Q: The target is translation initiation factor IF-2 from Cellulophaga.

Target sequence: MKNIYYSAIFLLCASYTQAQEGSININQDGNIQKLLDIYKSTEEDSDDFQIQIYNGSLSGANSKKSNLDADFPDWKTKIDHVDTDYRVRIKDIKTALEAERKYLEVRKKYPAAIIITPK

Starting nanobody, numbered sequentially: EVQLLESGGGEVQPGGSLRLSCAASGFTFSDAYMSWYRQAPGKQREWVSIILSSGRTGYAESVKGRFTISRDNAKNTLYLQMSSLRAEDTAVYYCAREPIVVYSNGGSPYPQYWGQGTLVTVKP

Modelled complex:
């Protein structure tokens, strides 16, 4: 029970010390995580539809994206890194009709495709 | 709980026809993307056809022009009309509810839900 309190106090003291005397490396590590969190939040708040065709390893994602780009060269695609997984997604889909059309087309080659609707 | 009950399988001659049905319950059927899959002996399960909540449809190339997927939202029932059947269409056919991610956060999709399957045999 008291170990949690000691850890919290220790972290606060360390953060305060680093804020006053901090190095750019420590701030850049924290900034990188904050940027990743903002990036993930921005993707979550997108008004666009998306289609995910892969979730897994970086090696698998790179292979799937390469094939996807060859199959659909005019489509915008991206690898999103979330936690330990890499997700291959079709981006910039503005309407439900466009999303449905692309979804039906891509499922022919990528049966794991999942449509992602905006809130 | 989601339930999917396939029916309509049986034996048929090459060139024949069958109509599969899938009774669905435990979810809002009219909002769902519904699919048929099949699994032949010794092979992996493969996608056959899908119908979206909008009524738009998609087909695997191997069945396009021979199979027609449809839905009756009033009866919560999915159909697969199969015609010009071939020996290669012999498989256990499964009804499935496809996952959809409502938010752009890309969270883990809900698992697919499957029925128990119905056997279609096209005699050589």
């Amino acid at each position: 029970m008291k170990n949690i309190y000691y850890s919290a106090i220790f972290l606060l003291c360390a953060s305060y010390t680093q804020a006053q005397e901090g190095s750019i490396n420590i701030n850049q590590d924290g900034n990188i995580q904050k940027l990743l969190d903002i990036y993930k939040s921005t993707e979550e708040d997108s008004d666009d539809f998306q289609i995910q065709i892969y979730n897994g390893s970086l090696s698998g994602a790179n292979s799937k994206k390469s094939n996807l780009d060859a199959d659909f060269p005019d489509w915008k695609t991206k690898i999103d890194h979330v936690d330990t997984d890499y997700r291959v997604r079709i981006k910039d889909i503005k309407t439900a009709l466009e999303a449905e059309r692309k979804y039906l087309e891509v499922r022919k080659k990528y049966p794991a495709a999942i449509i992602i609707t905006p809130k | 709980e989601v339930q999917l009950l396939e029916s309509g399988g049986g034996e048929v001659q090459p060139g024949g026809s069958l109509r599969l049905s899938c009774a669905a319950s435990g979810f809002t059927f009219s909002d769902a993307y519904m699919s048929w899959y099949r699994q032949a002996p010794g092979k992996q399960r493969e996608w056959v056809s899908i119908i979206l909540s909008s009524g738009r449809t998609g087909y695997a190339e191997s069945v396009k022009g021979r199979f027609t997927i449809s839905r009756d939202n009033a009866k919560n029932t999915l159909y697969l009309q199969m015609s010009s059947l071939r020996a290669e269409d012999t498989a256990v056919y499964y009804c499935a509810r496809e996952p959809i991610v409502v938010y752009s956060n890309g969270g883990s999709p809900y698992p697919q839900y499957w029925g128990q399957g119905t056997l279609v045999t096209v005699k050589p």

A: All structures and binding outcomes here are computational estimates, not measurements.

Q: Is tyrosine in place of the binder's Ser54, in CDR2, likely to strengthen binding?

A: No, it probably weakens it. Serine hydrogen-bonds to target Glu100, whereas tyrosine rests against target Ala96, Leu97 and Glu100. The binder shifts and its Arg56 loses a salt bridge, suggesting that the ring is hard to accommodate.

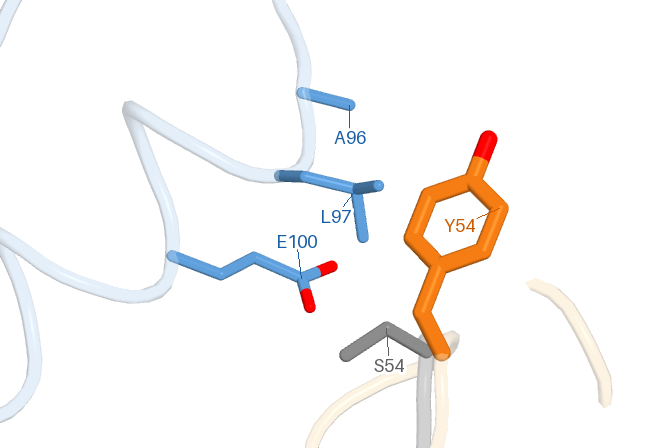
Tyrosine (orange) in place of Ser54 (gray, overlaid on the new pose), with target Ala96, Leu97 and Glu100 in blue. Dashes in these pictures mark polar contacts in a single prediction; a bond that most other predictions lack is treated as absent in the text.

Q: Does leucine in place of Arg56, also in CDR2, make a weaker predicted binder?

A: No, a stronger one is predicted, and it becomes the parent sequence. Arginine's salt bridge to target Glu100 gives way to packing against target Leu104, while binder Tyr33 gains a hydrogen bond to that glutamate. A nonpolar side chain seems to suit this face of the helix.

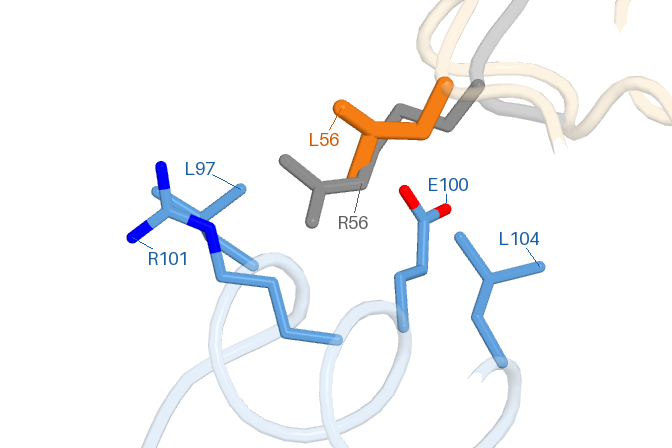
Leucine in place of Arg56, with target Leu97, Glu100, Arg101 and Leu104.

Q: Does the variant with tyrosine in place of Gly107, in CDR3, retain less predicted affinity than the parent sequence?

A: Yes, it is predicted to retain less. Neither residue keeps a steady hold on the target, so the contacts leave this unexplained.

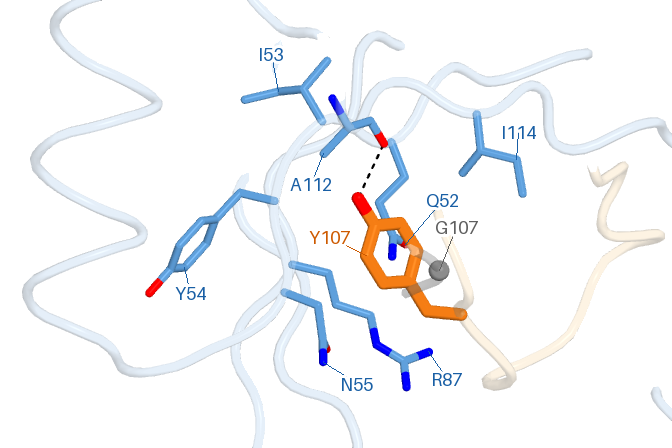
Tyrosine in place of Gly107, with target Tyr54, Arg87 and Ile114.

Q: Is histidine in place of Tyr33, in CDR1, likely to strengthen binding?

A: No, it probably weakens it. Tyrosine hydrogen-bonds to target Glu100 and lies against target Tyr103 and Ile115; histidine only grazes the glutamate. Binder Pro99 also loses its packing, and binder Val101 a backbone hydrogen bond. Histidine may be too short to span the target's helix and strand.

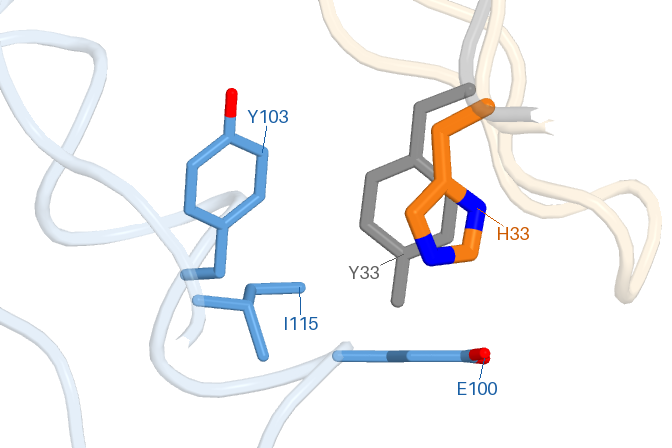
Histidine in place of Tyr33, with target Glu100, Tyr103 and Ile115.

Q: Do lysine in place of Leu52 in CDR2 and alanine in place of Tyr103 in CDR3 make a weaker predicted binder?

A: Yes, far weaker, with no reliable binding pose predicted. Leucine nestles against target Glu100, Tyr103 and Leu104, while the binder's tyrosine only brushes target Ile116 and Thr117. Burying a charge at position 52 could be costly, but neither substitution is tested alone.

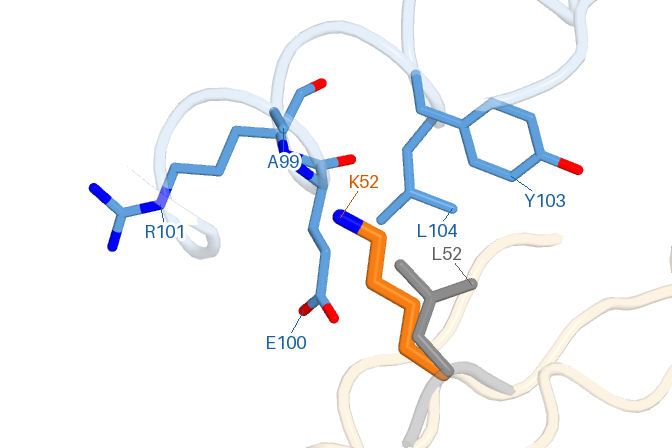
Lysine in place of Leu52, overlaid on the parent's pose, with target Glu100, Tyr103 and Leu104.

Q: Does the variant with tyrosine in place of Val102, in CDR3, retain less modelled affinity?

A: Yes, its modelled affinity is lower. Both side chains merely skim target Thr117, so the contacts offer no clear reason.

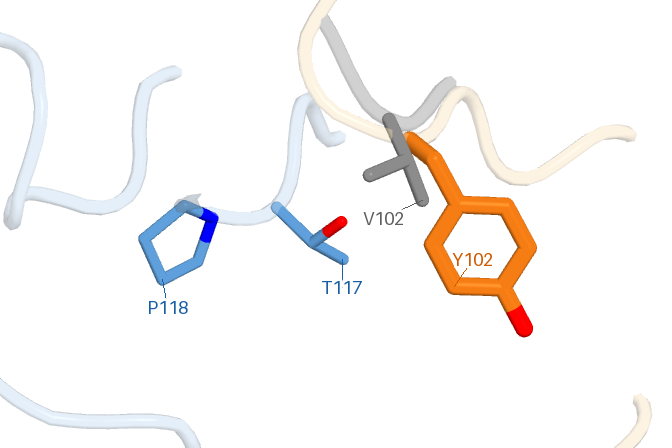
Tyrosine in place of Val102, with target Thr117 and Pro118.

Q: Is aspartate in place of Gly58, in CDR2, likely to strengthen binding?

A: Yes, likely, and it joins Leu56 in the parent sequence. Glycine hardly reaches target Leu104, whereas aspartate forms a salt bridge with target Lys108 on the same helix. That charge pairing plausibly explains the gain, though packing elsewhere also rearranges.

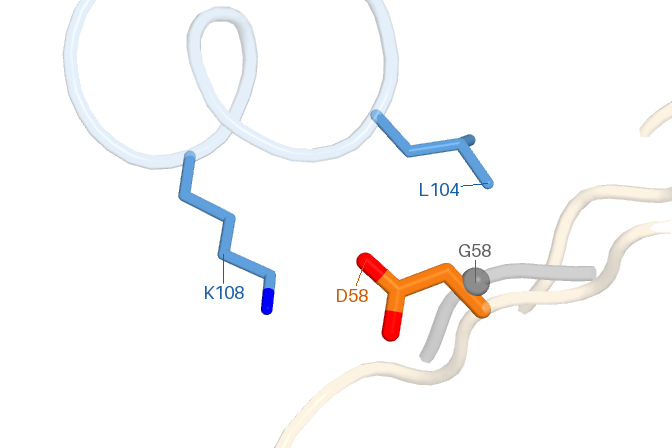
Aspartate in place of Gly58, with target Leu104 and Lys108.

Q: Do tryptophan in place of Ser53 and tyrosine in place of Asp58, both in CDR2, weaken predicted binding?

A: Yes, greatly, and no convincing complex is predicted. Bulky rings replace both the serine that hydrogen-bonds to target Glu100 and the aspartate that pairs with target Lys108. Crowding or lost polar contacts could be responsible, and the substitutions' effects cannot be separated.

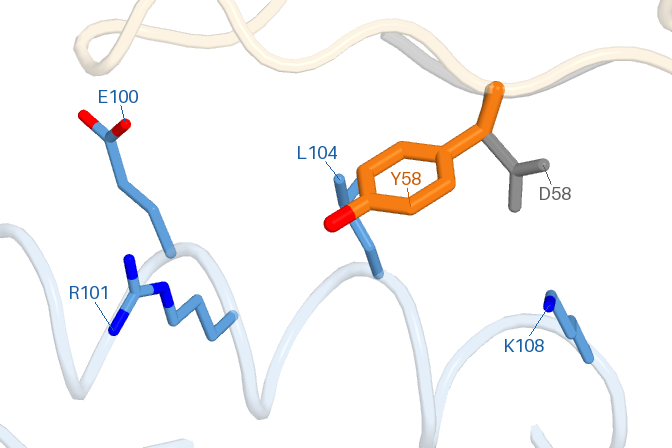
Tyrosine in place of Asp58, overlaid on the parent's pose, with target Leu104 and Lys108.

Q: Does the variant with tyrosine in place of Ile50, in CDR2, retain less predicted affinity?

A: Yes, far less is predicted, and its placement on the target becomes uncertain. Isoleucine sits in light contact with target Tyr103, Leu104 and Arg107, in a space that may not suit an aromatic ring.

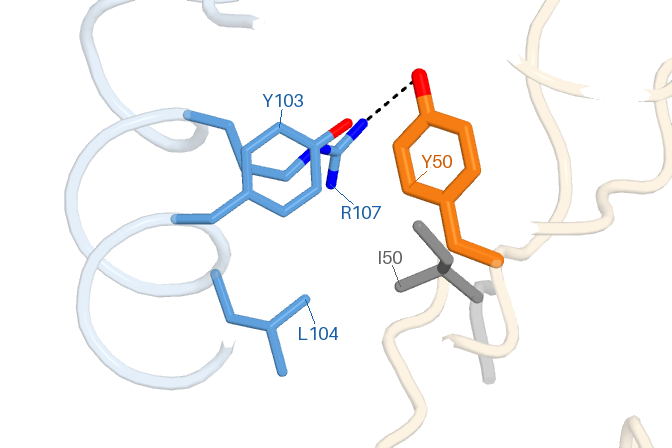
Tyrosine in place of Ile50, with target Tyr103, Leu104 and Arg107.

Q: Is threonine in place of Ser108, in CDR3, likely to strengthen binding?

A: No, it is probably neutral, so serine stays. Serine grazes target Ile114, and threonine has no lasting contact. The binder shifts, gaining packing against target Ile115 and losing some against target Ala112, perhaps an even trade.

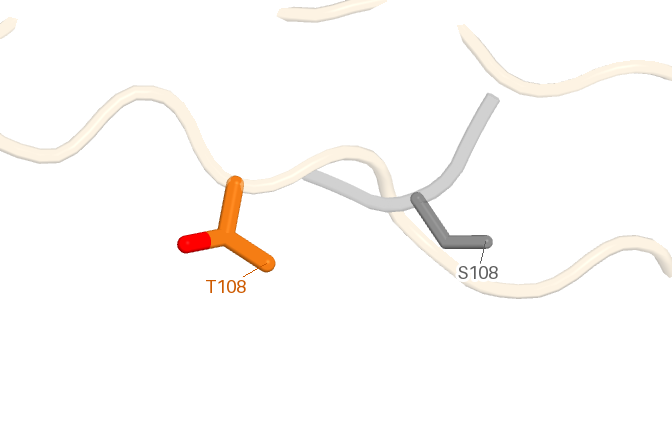
Threonine in place of Ser108, with the parent overlaid on the new pose.

Q: Does arginine in place of Tyr33, in CDR1, make a weaker predicted binder?

A: No, predicted binding is about unchanged, and tyrosine stays. Arginine forms a salt bridge with target Glu100 and still reaches target Ile115. Binder Pro99 and Val101 lose the same contacts as with histidine, so reaching those two target residues may be what matters here.

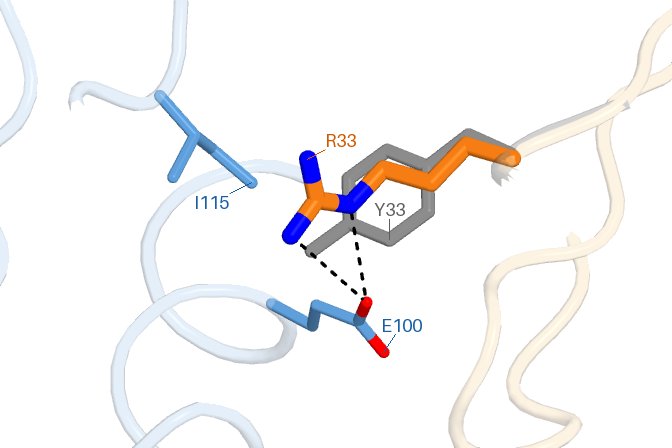
Arginine in place of Tyr33, with the parent overlaid on the new pose, beside target Glu100 and Ile115.

Q: Does the variant with glutamate in place of the binder's Tyr103 retain less computed affinity?

A: No, its computed affinity is about the same, and it is not carried forward. In the current parent sequence, this tyrosine lies against target Ser46, Ile116, Pro118 and Lys119 and shares a backbone hydrogen bond with target Thr117. Glutamate only brushes target Ile116, which binder Val101 now packs against. The ring appears dispensable.

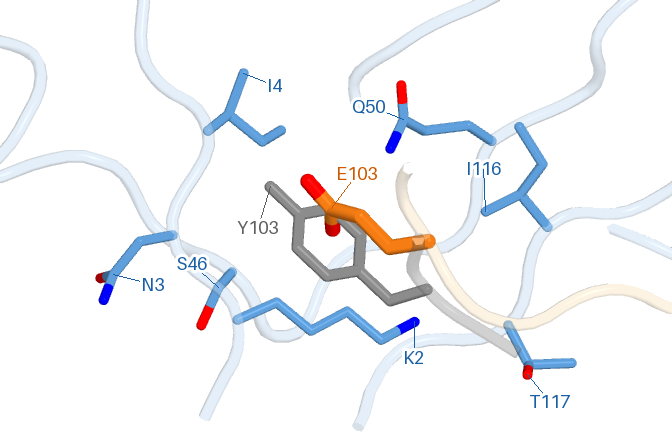
Glutamate in place of binder Tyr103, with target Ser46, Ile116 and Thr117.

Q: Is asparagine in place of Ser53, in CDR2, likely to strengthen binding?

A: No, it probably weakens it. Serine's hydrogen bond to target Glu100 fades to a marginal contact, although binder Asn105 gains one to target Arg89. The amide may fit poorly, but the contacts do not settle the cause.

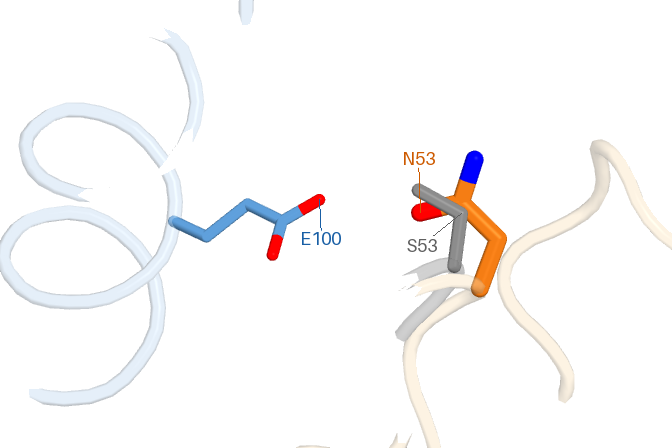
Asparagine in place of Ser53, with target Glu100.

Q: Does arginine in place of that same Ser53 make a weaker predicted binder?

A: No, predicted binding is essentially unchanged, and serine stays. Arginine also gives up the hydrogen bond and scarcely meets target Glu100, so that loss alone cannot explain the asparagine result. Its positive charge might compensate near the glutamate, though no salt bridge appears.

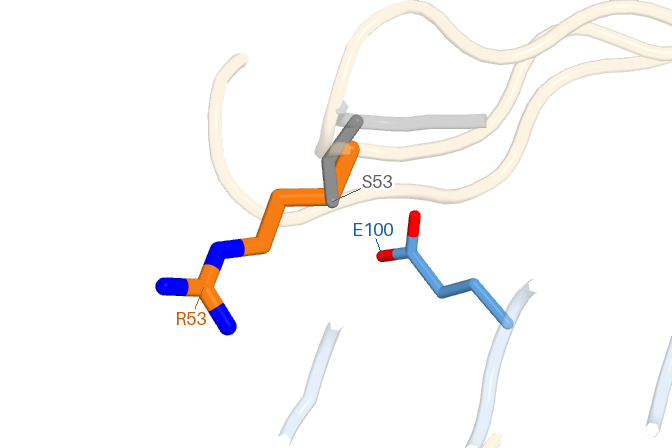
Arginine in place of Ser53, with target Glu100.

Q: Does the CDR2 variant with glutamate in place of Leu52 and proline in place of Leu56 retain less predicted affinity?

A: Yes, far less, and the prediction finds no dependable pose. Together the leucines cover target Glu100, Arg101, Tyr103 and Leu104. The new glutamate could repel target Glu100 and proline could distort the loop, but their separate shares are unknown.

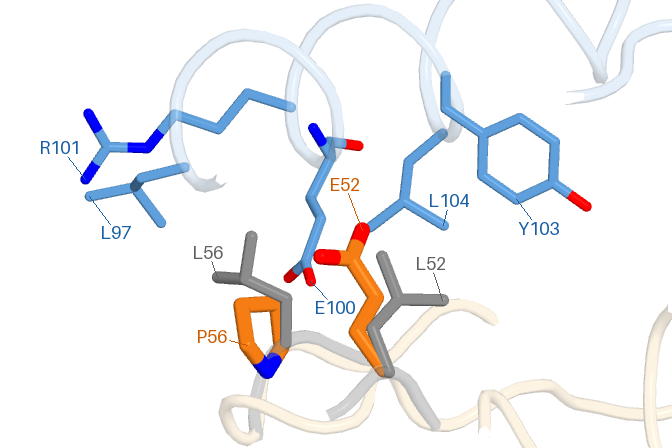
Glutamate in place of Leu52 and proline in place of Leu56, overlaid on the parent's pose, with target Glu100, Arg101, Tyr103 and Leu104.

Q: Is isoleucine in place of Ser54, in CDR2, likely to strengthen binding?

A: No, it probably weakens it. Serine hydrogen-bonds to target Glu100 through both backbone and side chain. Isoleucine keeps the backbone bond and packs against target Leu97 and Glu100. As with tyrosine here, added packing seems a poor exchange for the small hydroxyl's bond.

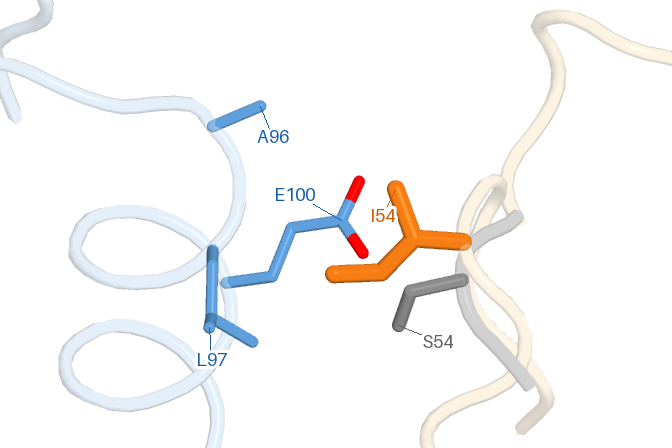
Isoleucine in place of Ser54, with target Ala96, Leu97 and Glu100.

Q: Do glycine in place of Tyr103 and serine in place of Gly106, both in CDR3, make a weaker predicted binder?

A: No, a stronger one is predicted, and both enter the parent sequence. Glycine gives up the ring's packing but keeps the backbone hydrogen bond to target Thr117, and binder Val101 gains packing against target Ile116. Binder position 106 only grazes target Arg87 before and after. The loop may settle more easily along the target, but neither substitution can be credited alone.

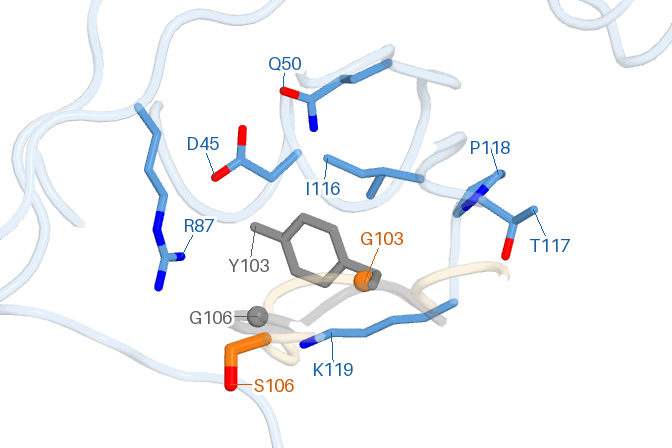
Glycine in place of binder Tyr103 and serine in place of Gly106, with target Arg87, Ile116 and Thr117.

Q: Does the variant with tryptophan in place of Ile50, in CDR2, retain less predicted affinity?

A: Yes, far less is predicted. Isoleucine lightly touches target Tyr103, Leu104 and Arg107, while tryptophan presses against the latter two. Since tyrosine also fares badly here, large rings may disturb the surrounding fit.

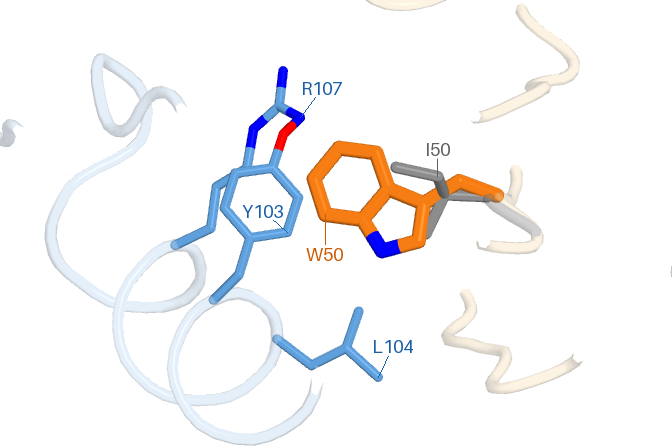
Tryptophan in place of Ile50, with target Tyr103, Leu104 and Arg107.

Q: Which variant ranks highest overall?

A: The one with leucine in place of Arg56, aspartate in place of Gly58, glycine in place of Tyr103 and serine in place of Gly106. Its predicted binding is far better than the starting nanobody's, and its interface is modelled with confidence.

Its sequence is: EVQLLESGGGEVQPGGSLRLSCAASGFTFSDAYMSWYRQAPGKQREWVSIILSSGLTDYAESVKGRFTISRDNAKNTLYLQMSSLRAEDTAVYYCAREPIVVGSNSGSPYPQYWGQGTLVTVKP

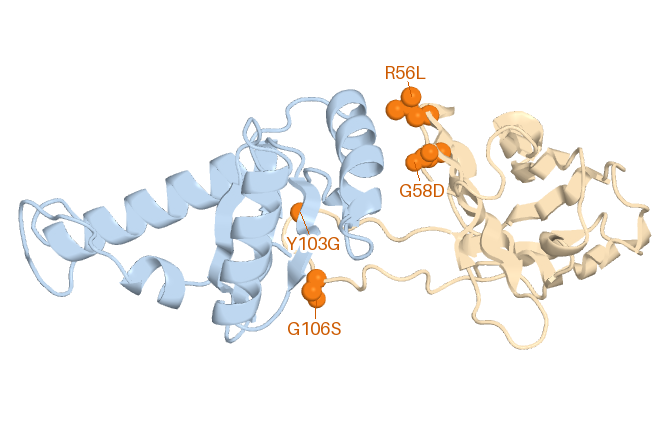
The whole final complex, with the target pale blue, the binder pale orange and side chains that differ from the start as orange spheres.

Q: What does this target want from a binder?

A: Along the target's helix, the predictions favor polar partners around a nonpolar patch. Target Glu100 takes hydrogen bonds from binder Tyr33, Ser53 and Ser54, with arginine tolerated at 33 or 53. Binder Leu52 and Leu56 cover target Leu104, and the binder's acidic Asp58 and Glu98 pair with target Lys108 and Arg107, respectively.

Along the target's strand and the loop after it, they favor nonpolar packing and backbone pairing. Binder Pro99 and Val101 rest on target Ile114, Val101 pairs with the backbone of target Ile115 and Thr117, and binder position 103 needs no large side chain.

In the binder, the predictions argue against aromatic rings at 50, bulky replacements for Ser54, histidine at 33, asparagine at 53 and tyrosine at 102 or 107. Charge at 52, proline at 56 and rings at 53 and 58 also look unfavorable, though that evidence comes only from paired substitutions.